Side-chain changes in a nanobody designed against chloroplast ribosomal protein L9

A helical glutamine, set between acidic residues and a hydrophobic patch, marks the site addressed here on the chloroplastic 50S ribosomal protein L9 of Pentapetalae. The binder is a nanobody, and both chains are numbered sequentially rather than by an antibody scheme. All structures and shifts in binding are computed, and none has been checked by experiment.

Target sequence: MHSSFRHMLSMFTFLQVKEEAQQLALIFETVGAFKVKRKGGKGKQIFGSVTAQDLVDIIKAQLQREVDKRVVDLPEIRETGEYIAELKLHPEVTARVKLNVSAN

Starting binder sequence: QVQLVESGGGLVQSGDSLRLSCTASGRISDFVLMGWYRQAPGKRRELVADILLNGLLFYADSVKGRFTISRDNTKDTVYLQMNSLKPEDTAVYYCNAISFDEPASYWGKGTQVTVSS

In silico complex, binder last:
Amino acid sequence: MHSSFRHMLSMFTFLQVKEEAQQLALIFETVGAFKVKRKGGKGKQIFGSVTAQDLVDIIKAQLQREVDKRVVDLPEIRETGEYIAELKLHPEVTARVKLNVSAN
Amino acid sequence: QVQLVESGGGLVQSGDSLRLSCTASGRISDFVLMGWYRQAPGKRRELVADILLNGLLFYADSVKGRFTISRDNTKDTVYLQMNSLKPEDTAVYYCNAISFDEPASYWGKGTQVTVSS
């Protein structure tokens, strides 16, 4: 009895995750870049870095949506500029998130 | 400053209908999307329905066929028609809007919907 119930719950959880992933991907496709500011260094260099955790925190703060940092594929960011992160939100859903990194 | 004000919540019986309204202080055409989320005690806030500026709609599986989202741009209002309500629909319902630039969510204060059996 319990194994069938747990299987059914797993199926419902999976479907809900995919639909949320599709909605998030559509939002990211439609909105502009998330702005990130860092202390500037020499030229276009920035002090510190921009990490997957930073992106997850920005998404939670600005959209109030949870994303696991392990799904984030973010290029190495050492300078100001525009970057694209890829989020593997679901095996069938990869979202592209635009970032605009600028100096204070 | 955008403010979102929900109305239409209440206590109803299983099988009843309710219509929620969310009125924006600005133009709803200025948002990427508007929608409804709900949160039951001890659970995370979950998406119920969205309507995008281009007219595309999204519904959670749990409400498909029972709930209908719509908008009236002339009144800057988004509606959620909730039919065939079930006790599991009991939650605080929040209006949500997402801006285009430097994307941000705007949230209403919520309206309680309670469905007794």

That glutamine, target Gln23, forms a hydrogen bond with Asp50 in the binder's CDR2. Binder Val32, Leu33 and Leu52 cover the adjoining patch of target Leu26, Ile27, Thr30 and Val31, while CDR3 makes backbone hydrogen bonds to target Gly32 and Gln62. Each round changes the working design, the best binder so far, and is compared with it.

In round 1, Asp50Val/Leu52Trp is predicted to be severely damaging. The binder can no longer be placed reliably on the target. Valine cannot make the hydrogen bond to target Gln23, and tryptophan adds bulk beside target Leu26, but this round does not separate the two CDR2 changes.

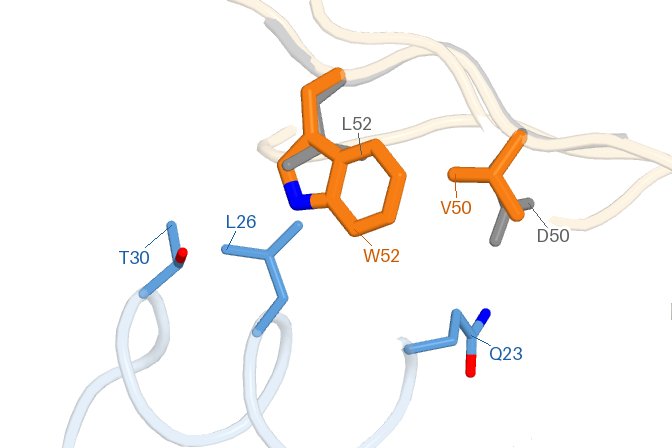
Asp50Val/Leu52Trp is laid onto the earlier pose near target Gln23, Leu26 and Thr30, with old side chains gray, new ones orange and target residues blue. The close-ups each come from a single predicted structure, whose polar contacts are dashed; the text counts only contacts that most of the models share.

Val32Leu/Phe58Ala, in round 2, ranks far worse. Binder Val32 in CDR1 rests against target Thr30 and Val31, and binder Phe58 in CDR2 against target Glu19, whereas the variant has no dependable placement. Crowding at the first position or lost ring surface at the second could be responsible.

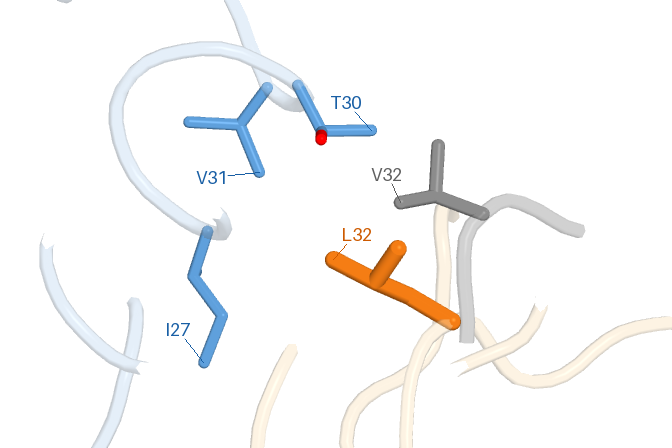
Val32Leu is shown beside target Ile27, Thr30 and Val31.

With Leu52Phe in round 3, computed binding goes up sharply. Leucine lies against target Leu26, while phenylalanine also reaches target Ile27, and binder Phe58 gains contact with target Gln22. The broader ring probably covers this hydrophobic stretch of helix more fully. The variant becomes the working design.

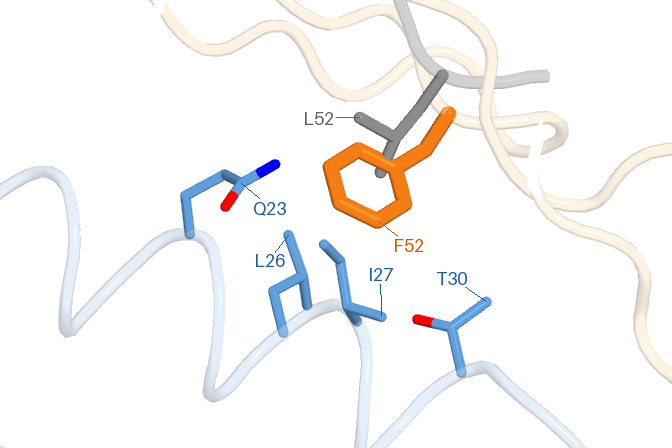
Leu52Phe is shown with target Gln23, Leu26, Ile27 and Thr30.

Round 4 introduces Phe58Leu, which is expected to hurt. The ring spans target Glu19, Gln22 and Gln23, but leucine retains only the glutamines. Although binder Leu47 gains contact with target Glu20, the smaller side chain seems too short to bridge successive turns of the helix.

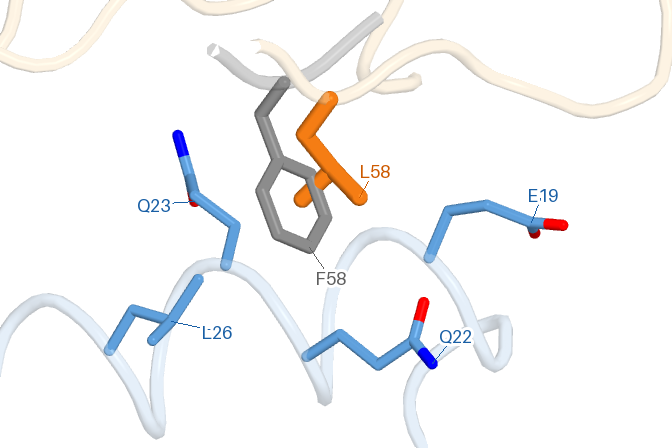
Phe58Leu appears alongside target Glu19, Gln22, Gln23 and Leu26.

The Ser105Leu variant of round 5 is predicted to bind much worse. This CDR3 serine sits against target Leu63 and shares a backbone hydrogen bond with target Gln62; leucine gives up both and meets target Gln64 instead. Binder Phe100 also loses its bond to target Gly32, and binder Pro103 leaves target Val31 and Phe34. The added bulk apparently displaces the loop.

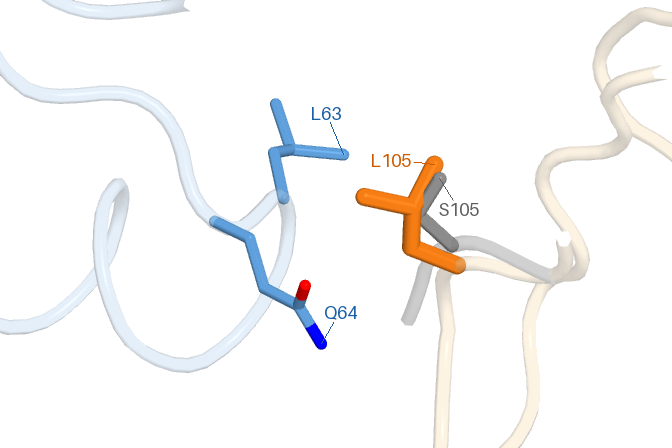
Ser105Leu is shown near target Leu63 and Gln64, with the old binder laid onto the new pose.

In round 6, Phe100Leu ranks worse. The backbone hydrogen bond from this CDR3 position to target Gly32 survives, but close contact with target Val31 and Gly32 does not. Glycine leaves the backbone exposed, and a flat ring plausibly fits there better than a branched chain.

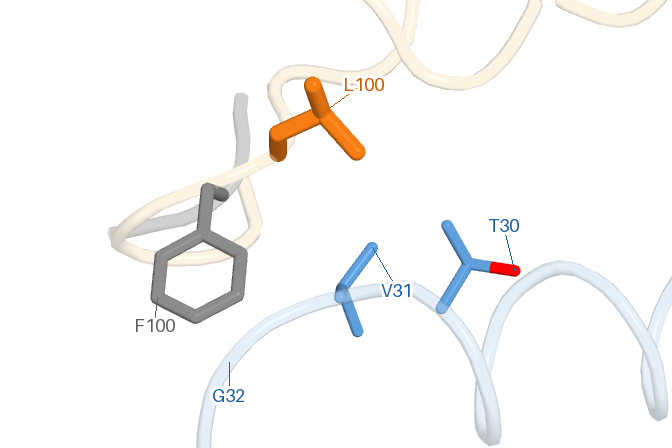
Phe100Leu is drawn with target Thr30, Val31 and Gly32.

With Asp50Glu in round 7, computed binding goes down. Glutamate keeps the hydrogen bond to target Gln23, presses against that residue and adds a salt bridge to target Arg65, while binder Phe58 loses target Gln22. These contacts do not readily explain the decline, though the longer side chain may fit less comfortably.

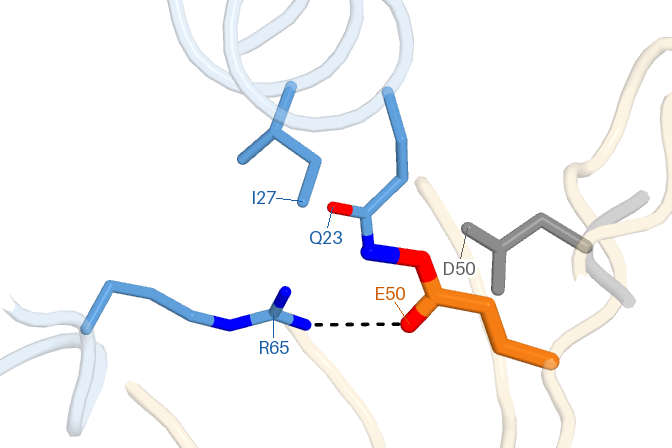
Asp50Glu is shown among target Gln23, Ile27 and Arg65.

Ser105Tyr, in round 8, is predicted to be highly damaging. Serine fits closely against target Gln62 and Leu63, and with tyrosine no trustworthy complex emerges. Together with the leucine result, this suggests little room for a large side chain.

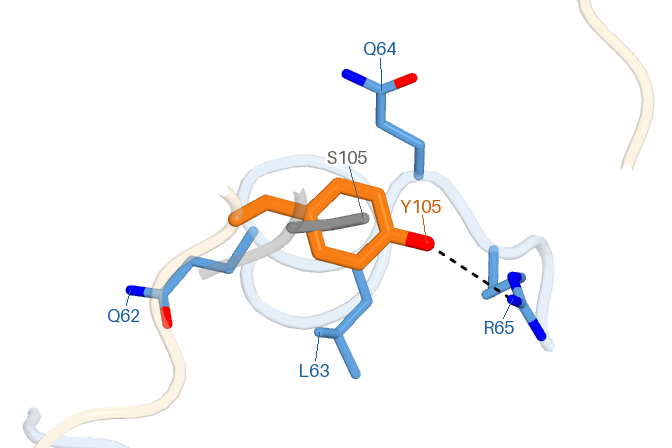
Ser105Tyr appears with target Gln62, Leu63, Gln64 and Arg65.

Round 9 brings Phe100Lys, which is predicted to bind worse. Lysine retains contact with target Val31 and the backbone bond to target Gly32, but no longer lies over the glycine. Both replacements lose that coverage, supporting the inference that the ring's shape matters.

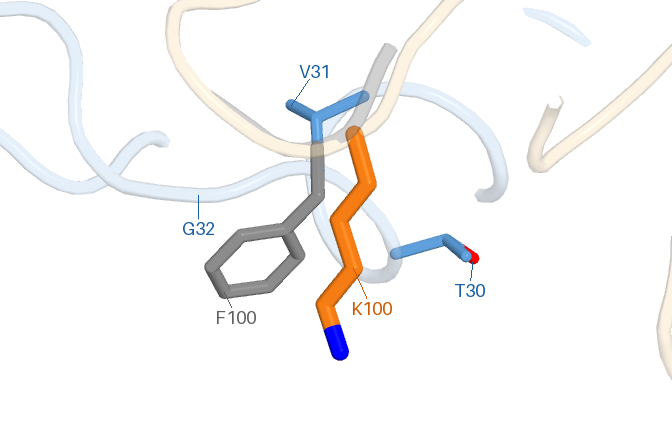
Phe100Lys is shown beside target Thr30, Val31 and Gly32.

In round 10, Asp50Val alone ranks far worse. Valine offers no hydrogen-bonding group to target Gln23, and the binder's placement again becomes uncertain. This change could therefore account for round 1, leaving the effect of tryptophan at binder position 52 unresolved.

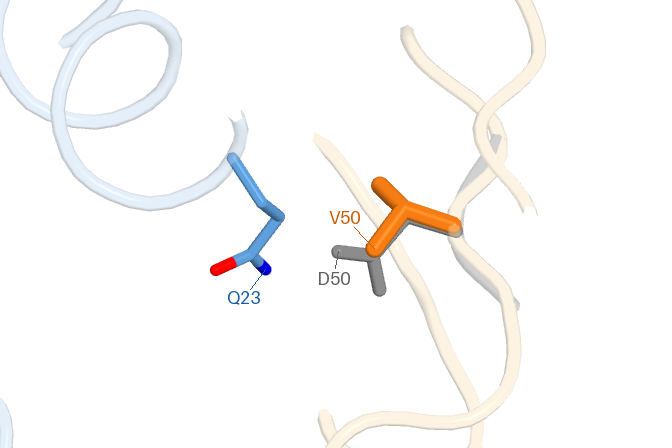
Asp50Val is laid onto the earlier pose beside target Gln23.

Phe58Ala on its own, in round 11, is expected to hurt. Where the ring covers target Glu19, Gln22 and Gln23, alanine only grazes Gln23, so lost surface is again the likely cause. The penalty is milder than in round 2, which may implicate Val32Leu, although the backgrounds differ at binder position 52.

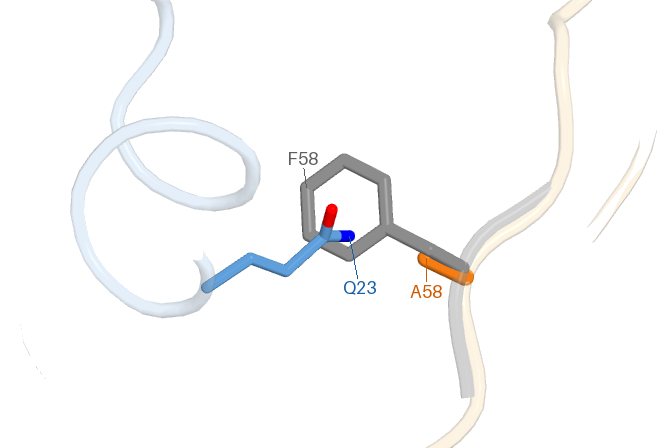
Phe58Ala is shown near target Gln23, with the old binder laid onto the new pose.

With Asp50Thr/Glu102Pro in round 12, computed binding goes down steeply. Beforehand, the aspartate bonds to target Gln23 and the CDR3 glutamate just brushes target Lys35 and Gln62; afterward, the complex is too uncertain to interpret. Earlier rounds cast suspicion on the threonine, but neither change is isolated.

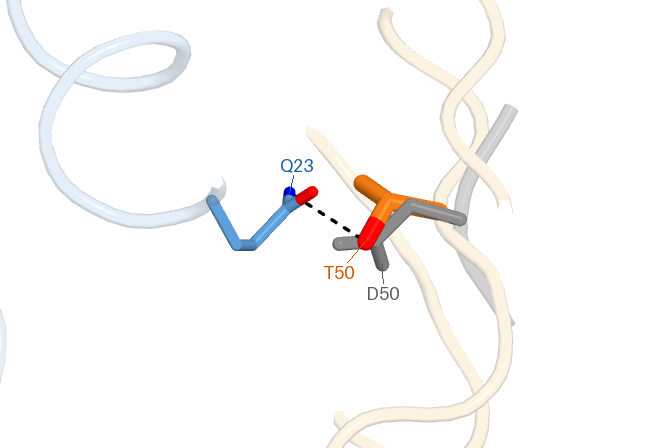
Asp50Thr is drawn next to target Gln23.

Pro103Ser, in round 13, is predicted to be damaging. This CDR3 proline nestles against target Val31, Gly32 and Phe34, whereas serine engages target Gln62 and Gln64. The binder shifts, and despite some new contacts its Phe100 and Ser105 lose their backbone bonds to the target. Proline probably supplies both a nonpolar surface and the stiffness that aligns its neighbors.

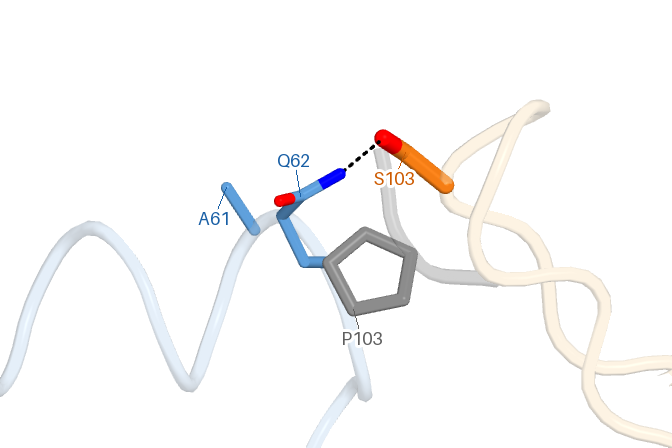
Pro103Ser is shown near target Ala61 and Gln62, with the old binder laid onto the new pose.

In round 14, Glu102Pro/Ala104Val is predicted to be advantageous. Like the residues they replace, both make only light contact, proline with target Gln62 and valine with target Gln62 and Leu63. However, binder Asp101 gains a salt bridge to target Lys35, and binder Pro103 reaches target Ala33. Conformationally restricted residues may thus help by shaping CDR3, though neither can be credited separately. Both enter the working design.

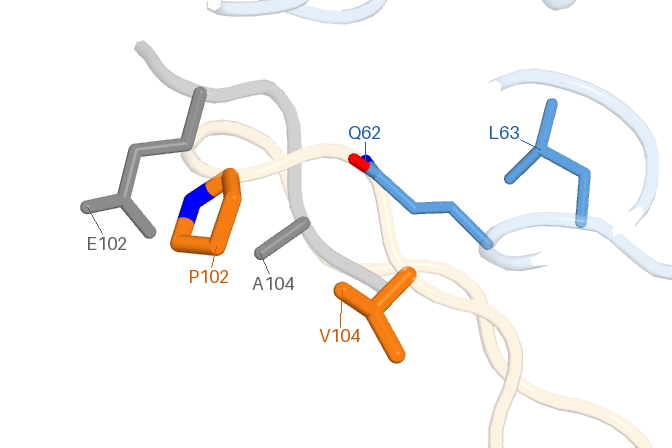
Glu102Pro/Ala104Val appears beside target Gln62 and Leu63.

Round 15 makes the reversion Phe52Leu, which is predicted to be tolerated, with binding about unchanged. Leucine keeps target Leu26, but both it and binder Leu33 lose target Ile27. New contacts elsewhere, including a salt bridge from binder Arg44 to target Glu20, may compensate. The ring's earlier advantage seems to depend on the rest of the binder, and the working design keeps Phe52.

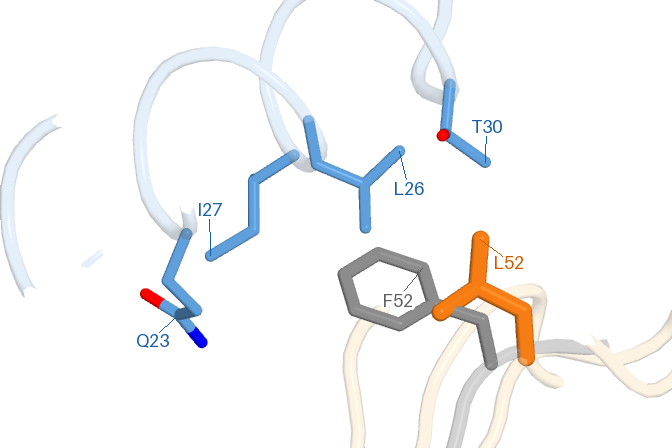
Phe52Leu is shown with target Gln23, Leu26, Ile27 and Thr30.

The Asp101Ile variant of round 16 is predicted to bind far worse. The salt bridge to target Lys35 gives way to contact with target Gly32, which binder Phe100 ceases to cover. A hydrophobic residue here probably both forfeits the charge pairing and disturbs the neighboring ring.

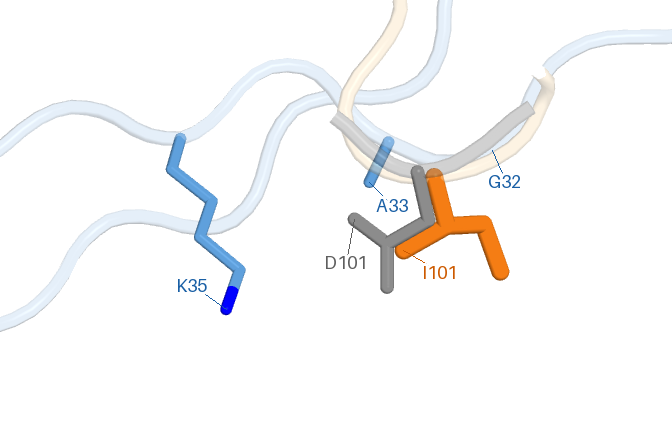
Asp101Ile is drawn with target Gly32, Ala33 and Lys35.

Asp50Asn, in round 17, ranks worse. Asparagine is nearly the size of aspartate, yet the hydrogen bond to target Gln23 fades to a marginal contact. Taken with the other substitutions here, this suggests that both the carboxylate and its short reach matter.

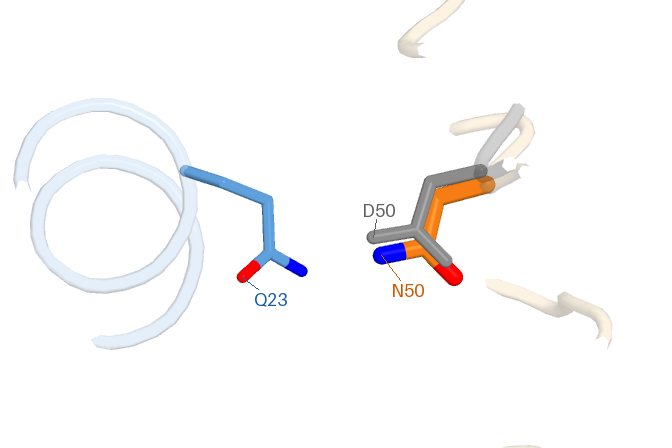
Asp50Asn appears next to target Gln23.

Round 18 introduces Leu33Ala, which is expected to help. The CDR1 leucine leans on target Ile27, whereas alanine has no lasting target contact. Binder Val32 gains target Val31 and binder Leu47 gains target Glu20, although binder Glu46 also approaches that like charge. Removing bulk may let the surrounding surface settle, but the contacts explain the gain only partly. The change is carried forward.

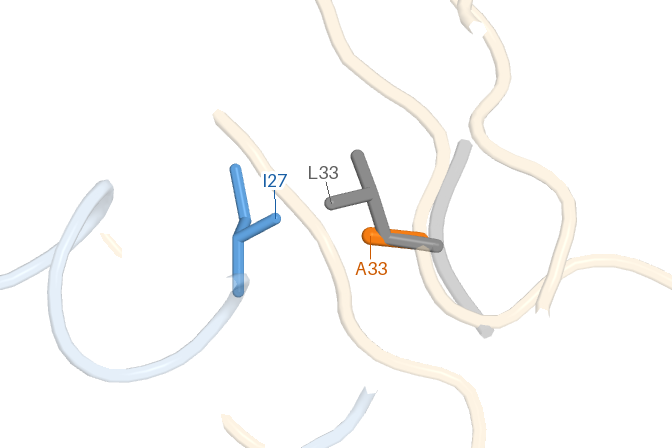
Leu33Ala is shown beside target Ile27.

With Phe52Pro/Ser99Arg in round 19, computed binding goes down greatly. The ring had covered target Gln23, Leu26 and Ile27, and the CDR3 serine had skimmed target Val31; the variant cannot be positioned with confidence. Proline may distort CDR2, or arginine may crowd a nonpolar surface, and these explanations cannot be separated.

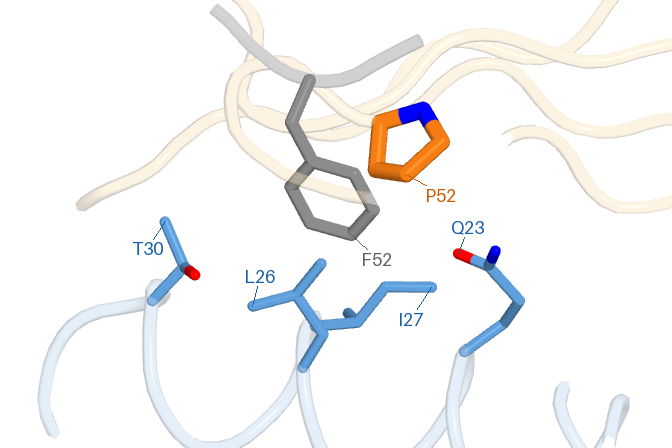
Phe52Pro is drawn with target Gln23, Leu26, Ile27 and Thr30.

The best design overall is the working design from round 18, carrying Leu33Ala/Leu52Phe/Glu102Pro/Ala104Val. It is predicted to bind far better than the starting binder, and its interface is modelled with confidence.

Final binder sequence: QVQLVESGGGLVQSGDSLRLSCTASGRISDFVAMGWYRQAPGKRRELVADIFLNGLLFYADSVKGRFTISRDNTKDTVYLQMNSLKPEDTAVYYCNAISFDPPVSYWGKGTQVTVSS

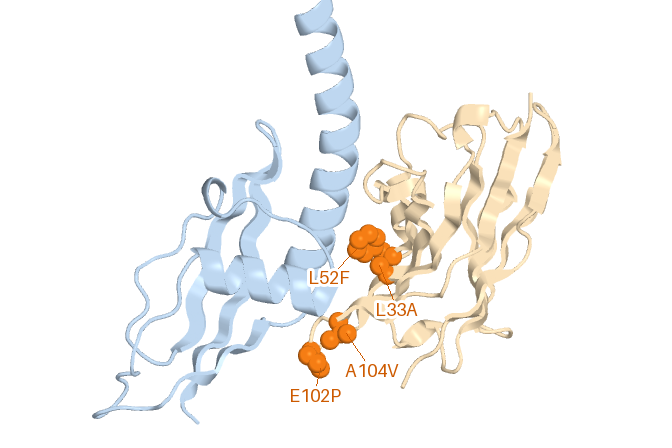
The whole final complex shows the target in pale blue and the binder in pale orange, with side chains that differ from the start as orange spheres.

Along the target helix, the predictions favor a short acidic residue accompanied by broad hydrophobic side chains. Binder Asp50, facing target Gln23, outranks glutamate, asparagine and valine. Binder position 58 prefers phenylalanine to smaller residues, and position 52 favors it over target Leu26 and Ile27, although leucine does about as well after the CDR3 changes. At binder position 33, alanine is preferred to leucine. The framework also contributes in the final model, with binder Tyr37 bonding to target Gln23 and Arg65, and binder Arg44 and Lys64 pairing with target Glu20 and Glu19, but these positions are untested.

In CDR3, the predictions favor a loop that holds its backbone hydrogen bonds to target Gly32 and Gln62. On the binder, that means a flat ring at 100, an acid at 101 facing target Lys35, proline at 103 flanked by the Pro102 and Val104 pair, and a small serine at 105. The changes most clearly to avoid are bulk at 105 and a hydrophobic replacement for the aspartate at 50 or 101, followed by loss of the ring at 58 or 100 or of the proline at 103.